Shaping a nanobody against a MoaD/ThiS family protein

How can a binder cover small hydrophobic side chains and an exposed tryptophan while accommodating the charged and polar groups among them? That is the problem posed by this site on a MoaD/ThiS family protein from Sphingomonadales. All structures and binding effects here are computed, and none has been tested by experiment.

Target sequence: MTDGKEARLQIELCGRLADPCGRVVEIAVPDAGLSVTAMLAALEQTHPALRQPLARGRIRACINEVVAPRDAWVAPGDLVALFPPVSGG

Starting nanobody: QWQLVESGGGLVQAGGSLRLSCTASGFDFDDGIYGWYRQTAGNEREWVAFIDHDDHTVYADSVKGRFTISRDNAKNTVYLQMNSLKPEDTAVYYCATFIFGEYGMHTYWGQGTPVTVSS

Predicted complex (target, then binder):
Amino acid sequence: MTDGKEARLQIELCGRLADPCGRVVEIAVPDAGLSVTAMLAALEQTHPALRQPLARGRIRACINEVVAPRDAWVAPGDLVALFPPVSGG
Amino acid sequence: QWQLVESGGGLVQAGGSLRLSCTASGFDFDDGIYGWYRQTAGNEREWVAFIDHDDHTVYADSVKGRFTISRDNAKNTVYLQMNSLKPEDTAVYYCATFIFGEYGMHTYWGQGTPVTVSS
Repeated sequence: MTDGKEARLQIELCGRLADPCGRVVEIAVPDAGLSVTAMLAALEQTHPALRQPLARGRIRACINEVVAPRDAWVAPGDLVALFPPVSGG
Repeated sequence: QWQLVESGGGLVQAGGSLRLSCTASGFDFDDGIYGWYRQTAGNEREWVAFIDHDDHTVYADSVKGRFTISRDNAKNTVYLQMNSLKPEDTAVYYCATFIFGEYGMHTYWGQGTPVTVSS
């Protein structure tokens, strides 16, 4: 019984992160939101092809065009973008 | 089998305190996010507090400063410390967790633990 406790979050995958699943993915999240850390874990589970790219560790997240740490809170409706390391890899 | 079991509810006078517990089994507890919800008669469940595996927390405005969510990974247990209780906190409190997989997100609920705050 999913009774409105679920919201949607769109995540832009930049650069080579877009290779496995495309430039934008959408995941279900709790209606209160979640941390960047929890969002990345959820993304690995919903999109297994992203597990290796995300697990390599140097991914940067932006929330509403501001670079965000792993402990930042993501609310439903925020604009989220993920970037690979600049030096490639 | 995945299971959440709440405990600690009961009758308490206004101004008092209760600590609710939610013990999780069958989950990878350390990596999960957990929440407390509550429900009054005739209303939908409302969120109260959330905690992720790094102990980042979010609270509903109605409980900020009075309630604290925490976790003990050694016991696979999430707590809700409820202080300065008011009659309007009377509800059935539910523990929830959110499991992500190739089918999206699924919410798991406990059975609920009733809390009554008398004036």

Numbering runs sequentially along each chain, without an antibody scheme. Every substitution is in the nanobody, whose starting sequence is the current lead until a variant surpasses it.

1. We begin in CDR3 with F to V at position 98 and G to L at position 101. F98 rests on target P30, while G101 grazes target Q45 and T46. Predicted affinity decreases sharply. V98 has no steady contact, L101 only brushes T46, and binder F100 loses T46. Uncovering the proline and crowding the loop are both plausible causes, which this trial cannot separate.

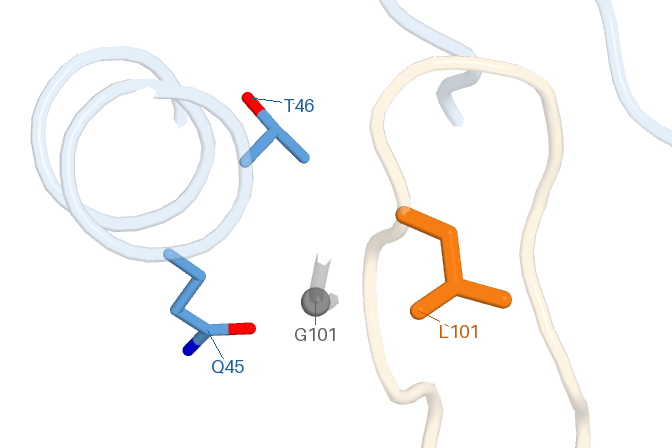
G to L at position 101, with the old residue in gray, the new in orange and target Q45 and T46 in blue. In every panel, a dashed line is a polar contact in that particular model; the text goes by what most predictions agree on, which may be fewer bonds.

2. D to S at position 30, in CDR1, accompanies F to Y at position 100, in CDR3. D30 has no steady target contact, whereas F100 lies against the target helix at A42, Q45 and T46. The pair is predicted to be neutral and is not kept. S30 remains unengaged, Y100 exchanges T46 for packing and a backbone hydrogen bond at target A28, and binder E44 gains a salt bridge to target K5. Gains and losses may cancel.

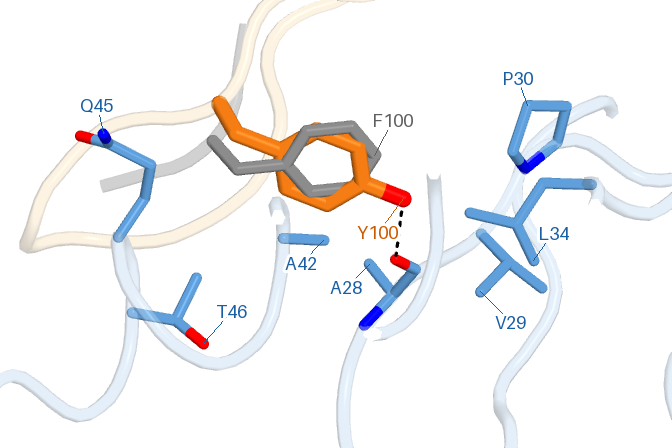
F to Y at position 100, with target A28, A42, Q45 and T46.

3. F to W at position 100 comes with M to L at position 105. F100 covers the helix, and M105, also in CDR3, spans target strand residues E6, A28, V29 and P30. Together they are expected to reduce affinity. L105 keeps those partners, but W100 leaves Q45 and T46 for target P30, L34 and a hydrogen bond to the A28 backbone. Either substitution could be responsible.

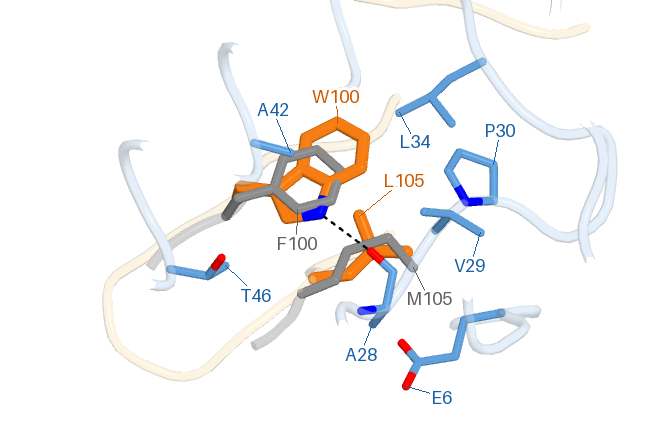
F to W at position 100 and M to L at position 105, with target E6, A28, P30, L34 and A42.

4. M to L at position 105 now stands alone, replacing the side chain that stretches from target E6 to P30. Predicted affinity decreases greatly, and the complex cannot be modelled reliably. Branched leucine may fit the strands less well than flexible methionine. The milder loss in trial 3 hints that W100 partly compensates for it.

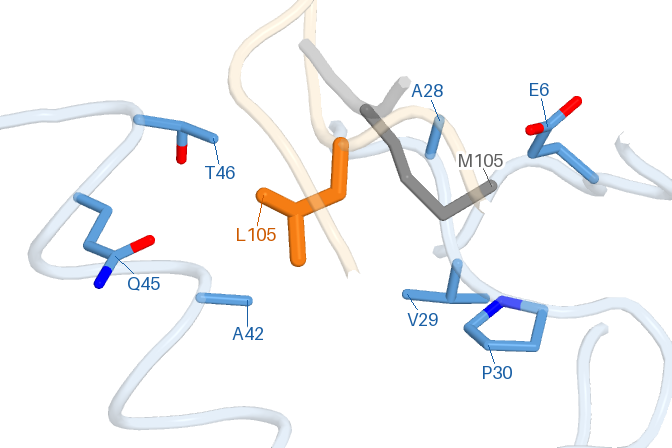
M to L at position 105, with target E6, A28, V29 and P30.

5. M to G at position 105 removes that same side chain from the target strands. This is predicted to be deleterious. Glycine only skims E6 and A28, and new polar contacts elsewhere, including salt bridges to target D3 and K5, apparently cannot replace the packing.

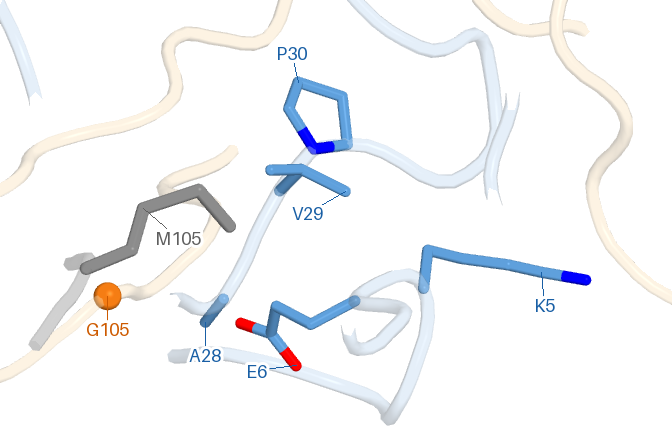
M to G at position 105, with target E6, A28, V29 and P30.

6. D to S at position 54, in CDR2, is paired with G to S at position 101. D54 lightly touches target T37, as G101 does Q45 and T46. Predicted affinity increases, and this becomes the current lead. Both serines stay peripheral, but binder W47 gains contact with target D31, and binder H56 hydrogen-bonds to target S35. Removing a charge or restraining the loop may help indirectly, though neither substitution can be credited alone.

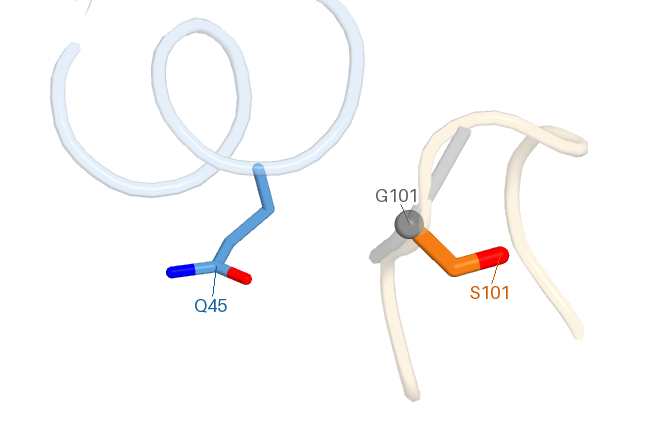
G to S at position 101, with target Q45.

7. S to Q at position 101 lengthens a side chain at the edge of target Q45 and T46. It is expected to reduce affinity substantially. Q101 merely brushes T46 and the nanobody shifts, gaining some contacts, but its Y37 and W47 lose target D31 and its F50 loses P30. Together with trial 1, this suggests that position 101 tolerates little bulk.

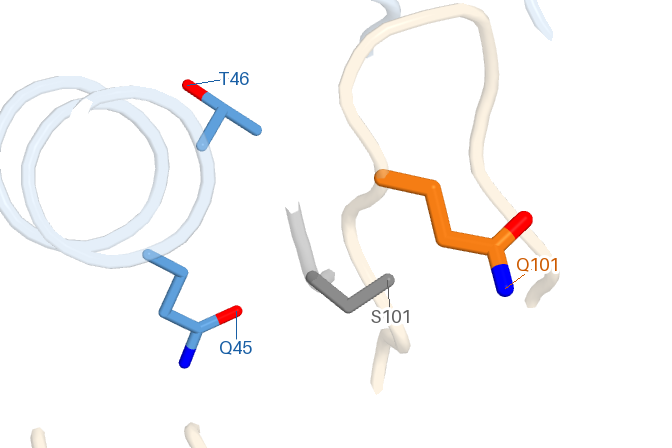
S to Q at position 101, with target Q45 and T46.

8. F to W at position 98 enlarges the ring over target P30. The substitution is predicted to be beneficial and joins the current lead. W98 keeps the proline contact, binder F50 moves from target P30 and A32 to L34 and S35, and binder W47 trades D31 for W73. Proline stacks well against aromatic faces, so the broader indole probably covers it better.

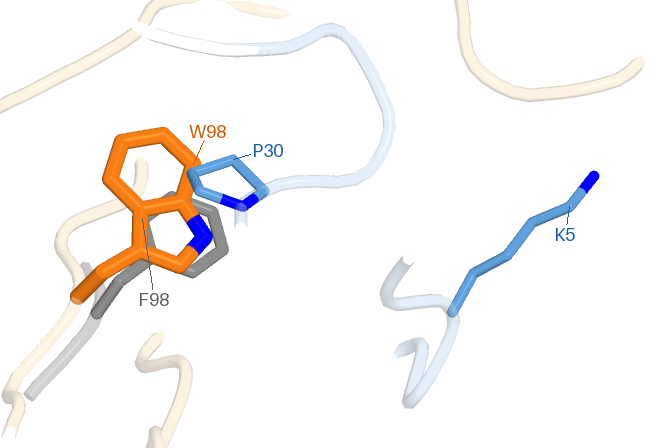
F to W at position 98, with target K5 and P30.

9. Y replaces F by itself in the substitution F to Y at position 100, adding a hydroxyl to the ring on target A42, Q45 and T46. Predicted affinity decreases. Tyrosine keeps these partners, reaches A28 and hydrogen-bonds to its backbone. That bond may not repay the cost of stripping water from the hydroxyl, which would also fit the lack of gain in trial 2.

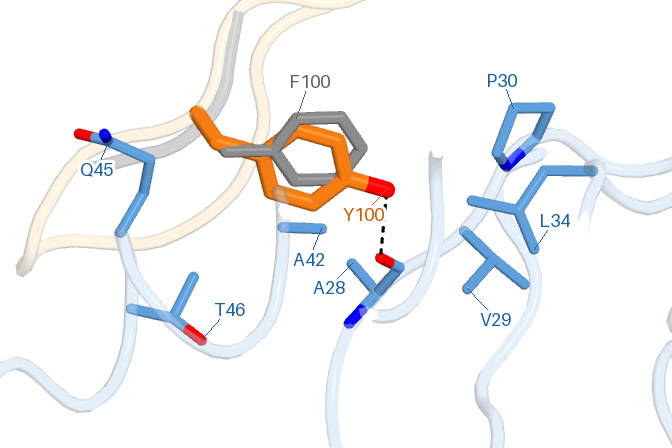
F to Y at position 100, with target A28, A42, Q45 and T46.

10. F to I at position 50 alters a CDR2 residue lying against target L34, S35 and W73. Predicted affinity is essentially unchanged, and F50 stays. Isoleucine keeps W73 and reaches A32 as surrounding contacts rearrange, suggesting that hydrophobic bulk suffices here without a ring.

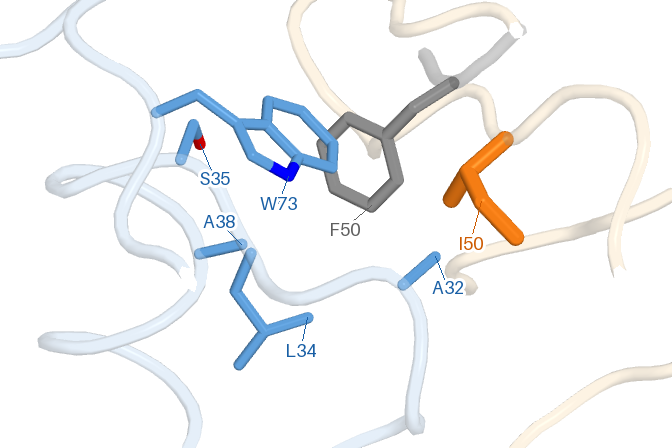
F to I at position 50, with target A32, L34, S35 and W73.

11. V to K at position 58 changes another CDR2 neighbor of target W73. It is expected to enhance affinity and is carried forward. Lysine still touches W73, and binder W109 gains contact with target K5. Lysine's methylenes can lie along an indole while its charge attracts the ring or nearby target D71, although no such salt bridge appears in the model.

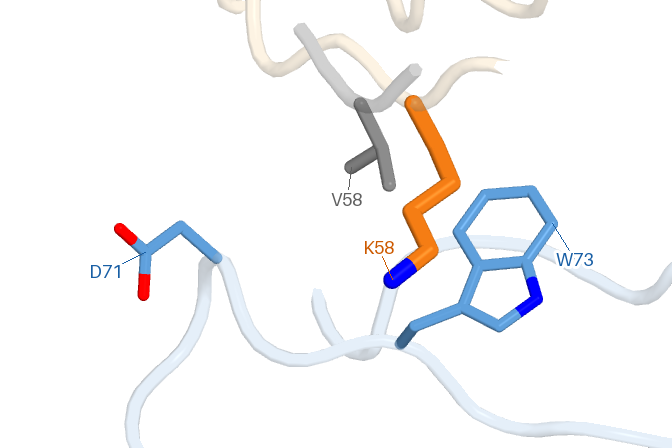
V to K at position 58, with target D71 and W73.

12. M to H at position 105 puts a polar ring where methionine covers target E6, A28, V29 and P30. The change is predicted to be deleterious. H105 and binder T107 hydrogen-bond to E6, but H105 misses V29 and P30, and binder F100 loses Q45. With the leucine and glycine results, this points to a need for a long, flexible, nonpolar chain.

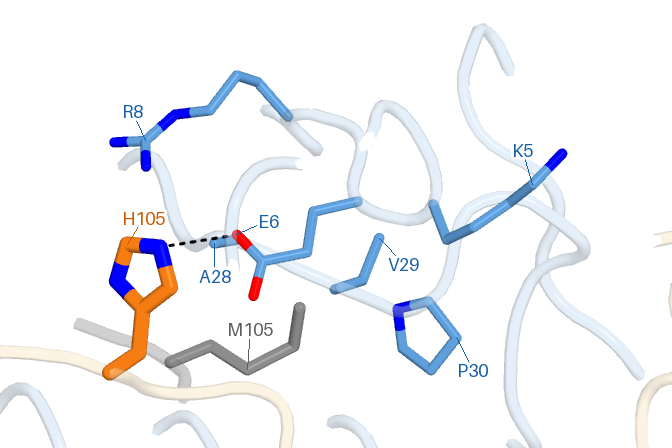
M to H at position 105, with target E6, A28, V29 and P30.

13. K to L at position 58 makes the side chain against target W73 branched and uncharged. Predicted affinity decreases. Leucine retains W73, while binder W109 loses target D3. Since valine and leucine both reach the indole, lysine's advantage probably lies in its charge or flexible length.

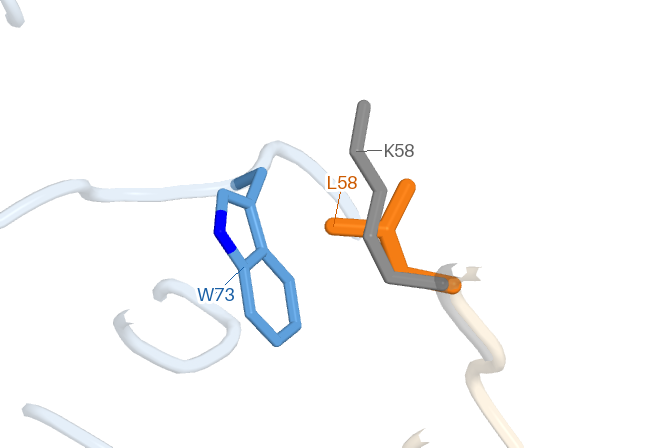
K to L at position 58, with target W73.

14. E to I at position 102 replaces a CDR3 residue that leans on target P48 and shares a backbone-to-backbone hydrogen bond with Q45. The substitution is predicted to be neutral and is not adopted. Both interactions persist, so the negative charge seems dispensable.

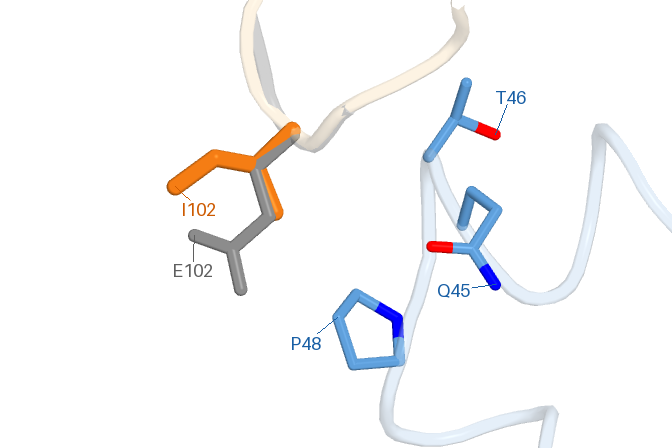
E to I at position 102, with target Q45, T46 and P48.

15. H to A at position 56 trims a CDR2 ring touching target T37 and D71. Predicted affinity holds about level, and the current lead stands. Alanine keeps only D71, implying that the T37 contact adds little.

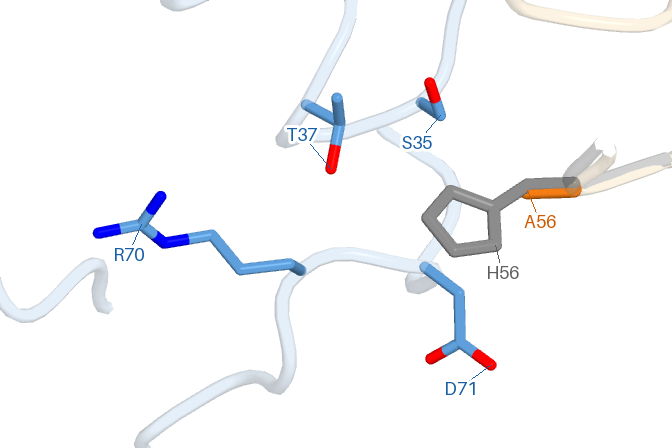
H to A at position 56, with target S35, T37, R70 and D71.

16. H to V at position 53 replaces the other CDR2 histidine against target T37. Little change in affinity is expected, and H53 is retained. Valine only grazes T37, binder H56 loses it too, and binder W109 loses D3. Packing around this threonine again appears secondary.

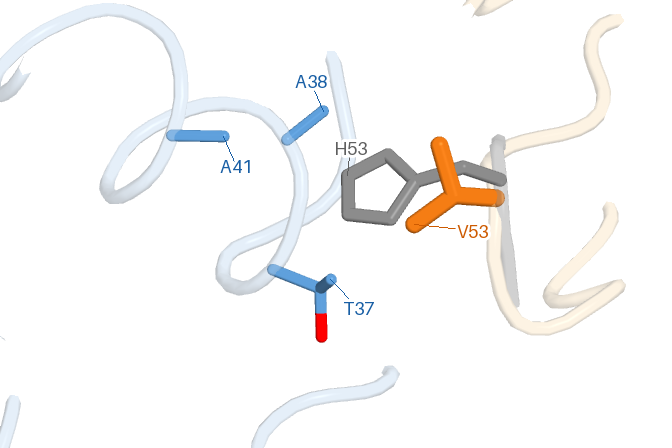
H to V at position 53, with target T37, A38 and A41.

17. F to L at position 100 is combined with E to D at position 102. F100 covers target A42, Q45 and T46, while E102 engages Q45 and P48. The pair is expected to reduce affinity. Leucine keeps the helix contacts, but D102 disengages, and binder W98 and T107 gain hydrogen bonds to the target K5 backbone. The missing ring, the lost contacts at position 102, or both could explain the result.

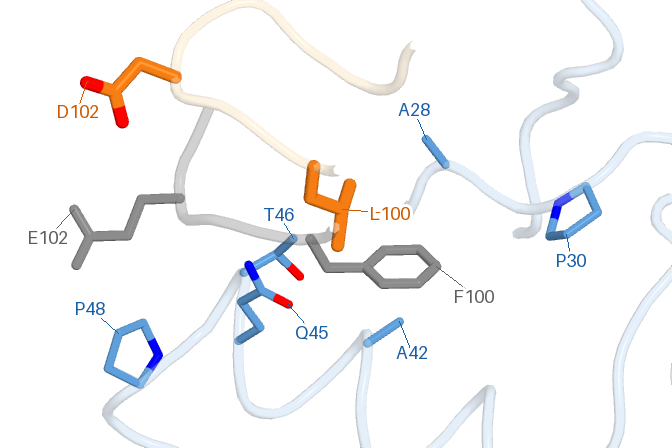
F to L at position 100 and E to D at position 102, with target A42, Q45, T46 and P48.

The best design is that of trial 11, with predicted affinity far above the start and a confidently modelled interface. It carries D to S at position 54, V to K at position 58, F to W at position 98 and G to S at position 101.

Final nanobody: QWQLVESGGGLVQAGGSLRLSCTASGFDFDDGIYGWYRQTAGNEREWVAFIDHSDHTKYADSVKGRFTISRDNAKNTVYLQMNSLKPEDTAVYYCATWIFSEYGMHTYWGQGTPVTVSS

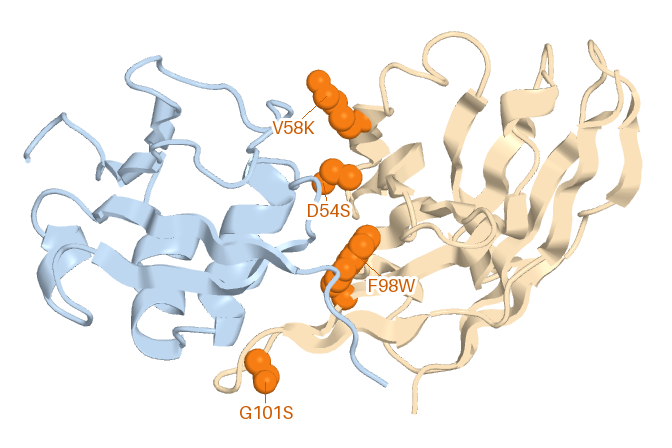
The final complex, with the target pale blue, the nanobody pale orange and the substituted side chains as orange spheres.

For this target, the predictions favor a nonpolar CDR3 core: tryptophan at position 98 over target P30, phenylalanine at 100 against the helix, and methionine at 105 across the strands. Around target W73 they favor lysine at binder position 58 and accept phenylalanine or isoleucine at 50. Framework residues, left unvaried, supply a polar rim, with Y37 bonding to target D31 and E44, R45 and W109 engaging the target's N-terminal loop.

Serines at binder positions 54 and 101 are favored as a pair, while 53, 56 and 102 allow some latitude. The predictions argue against bulk at 101, replacing M105, and adding hydrogen-bonding groups at 100 or 105, where close nonpolar packing appears to matter more.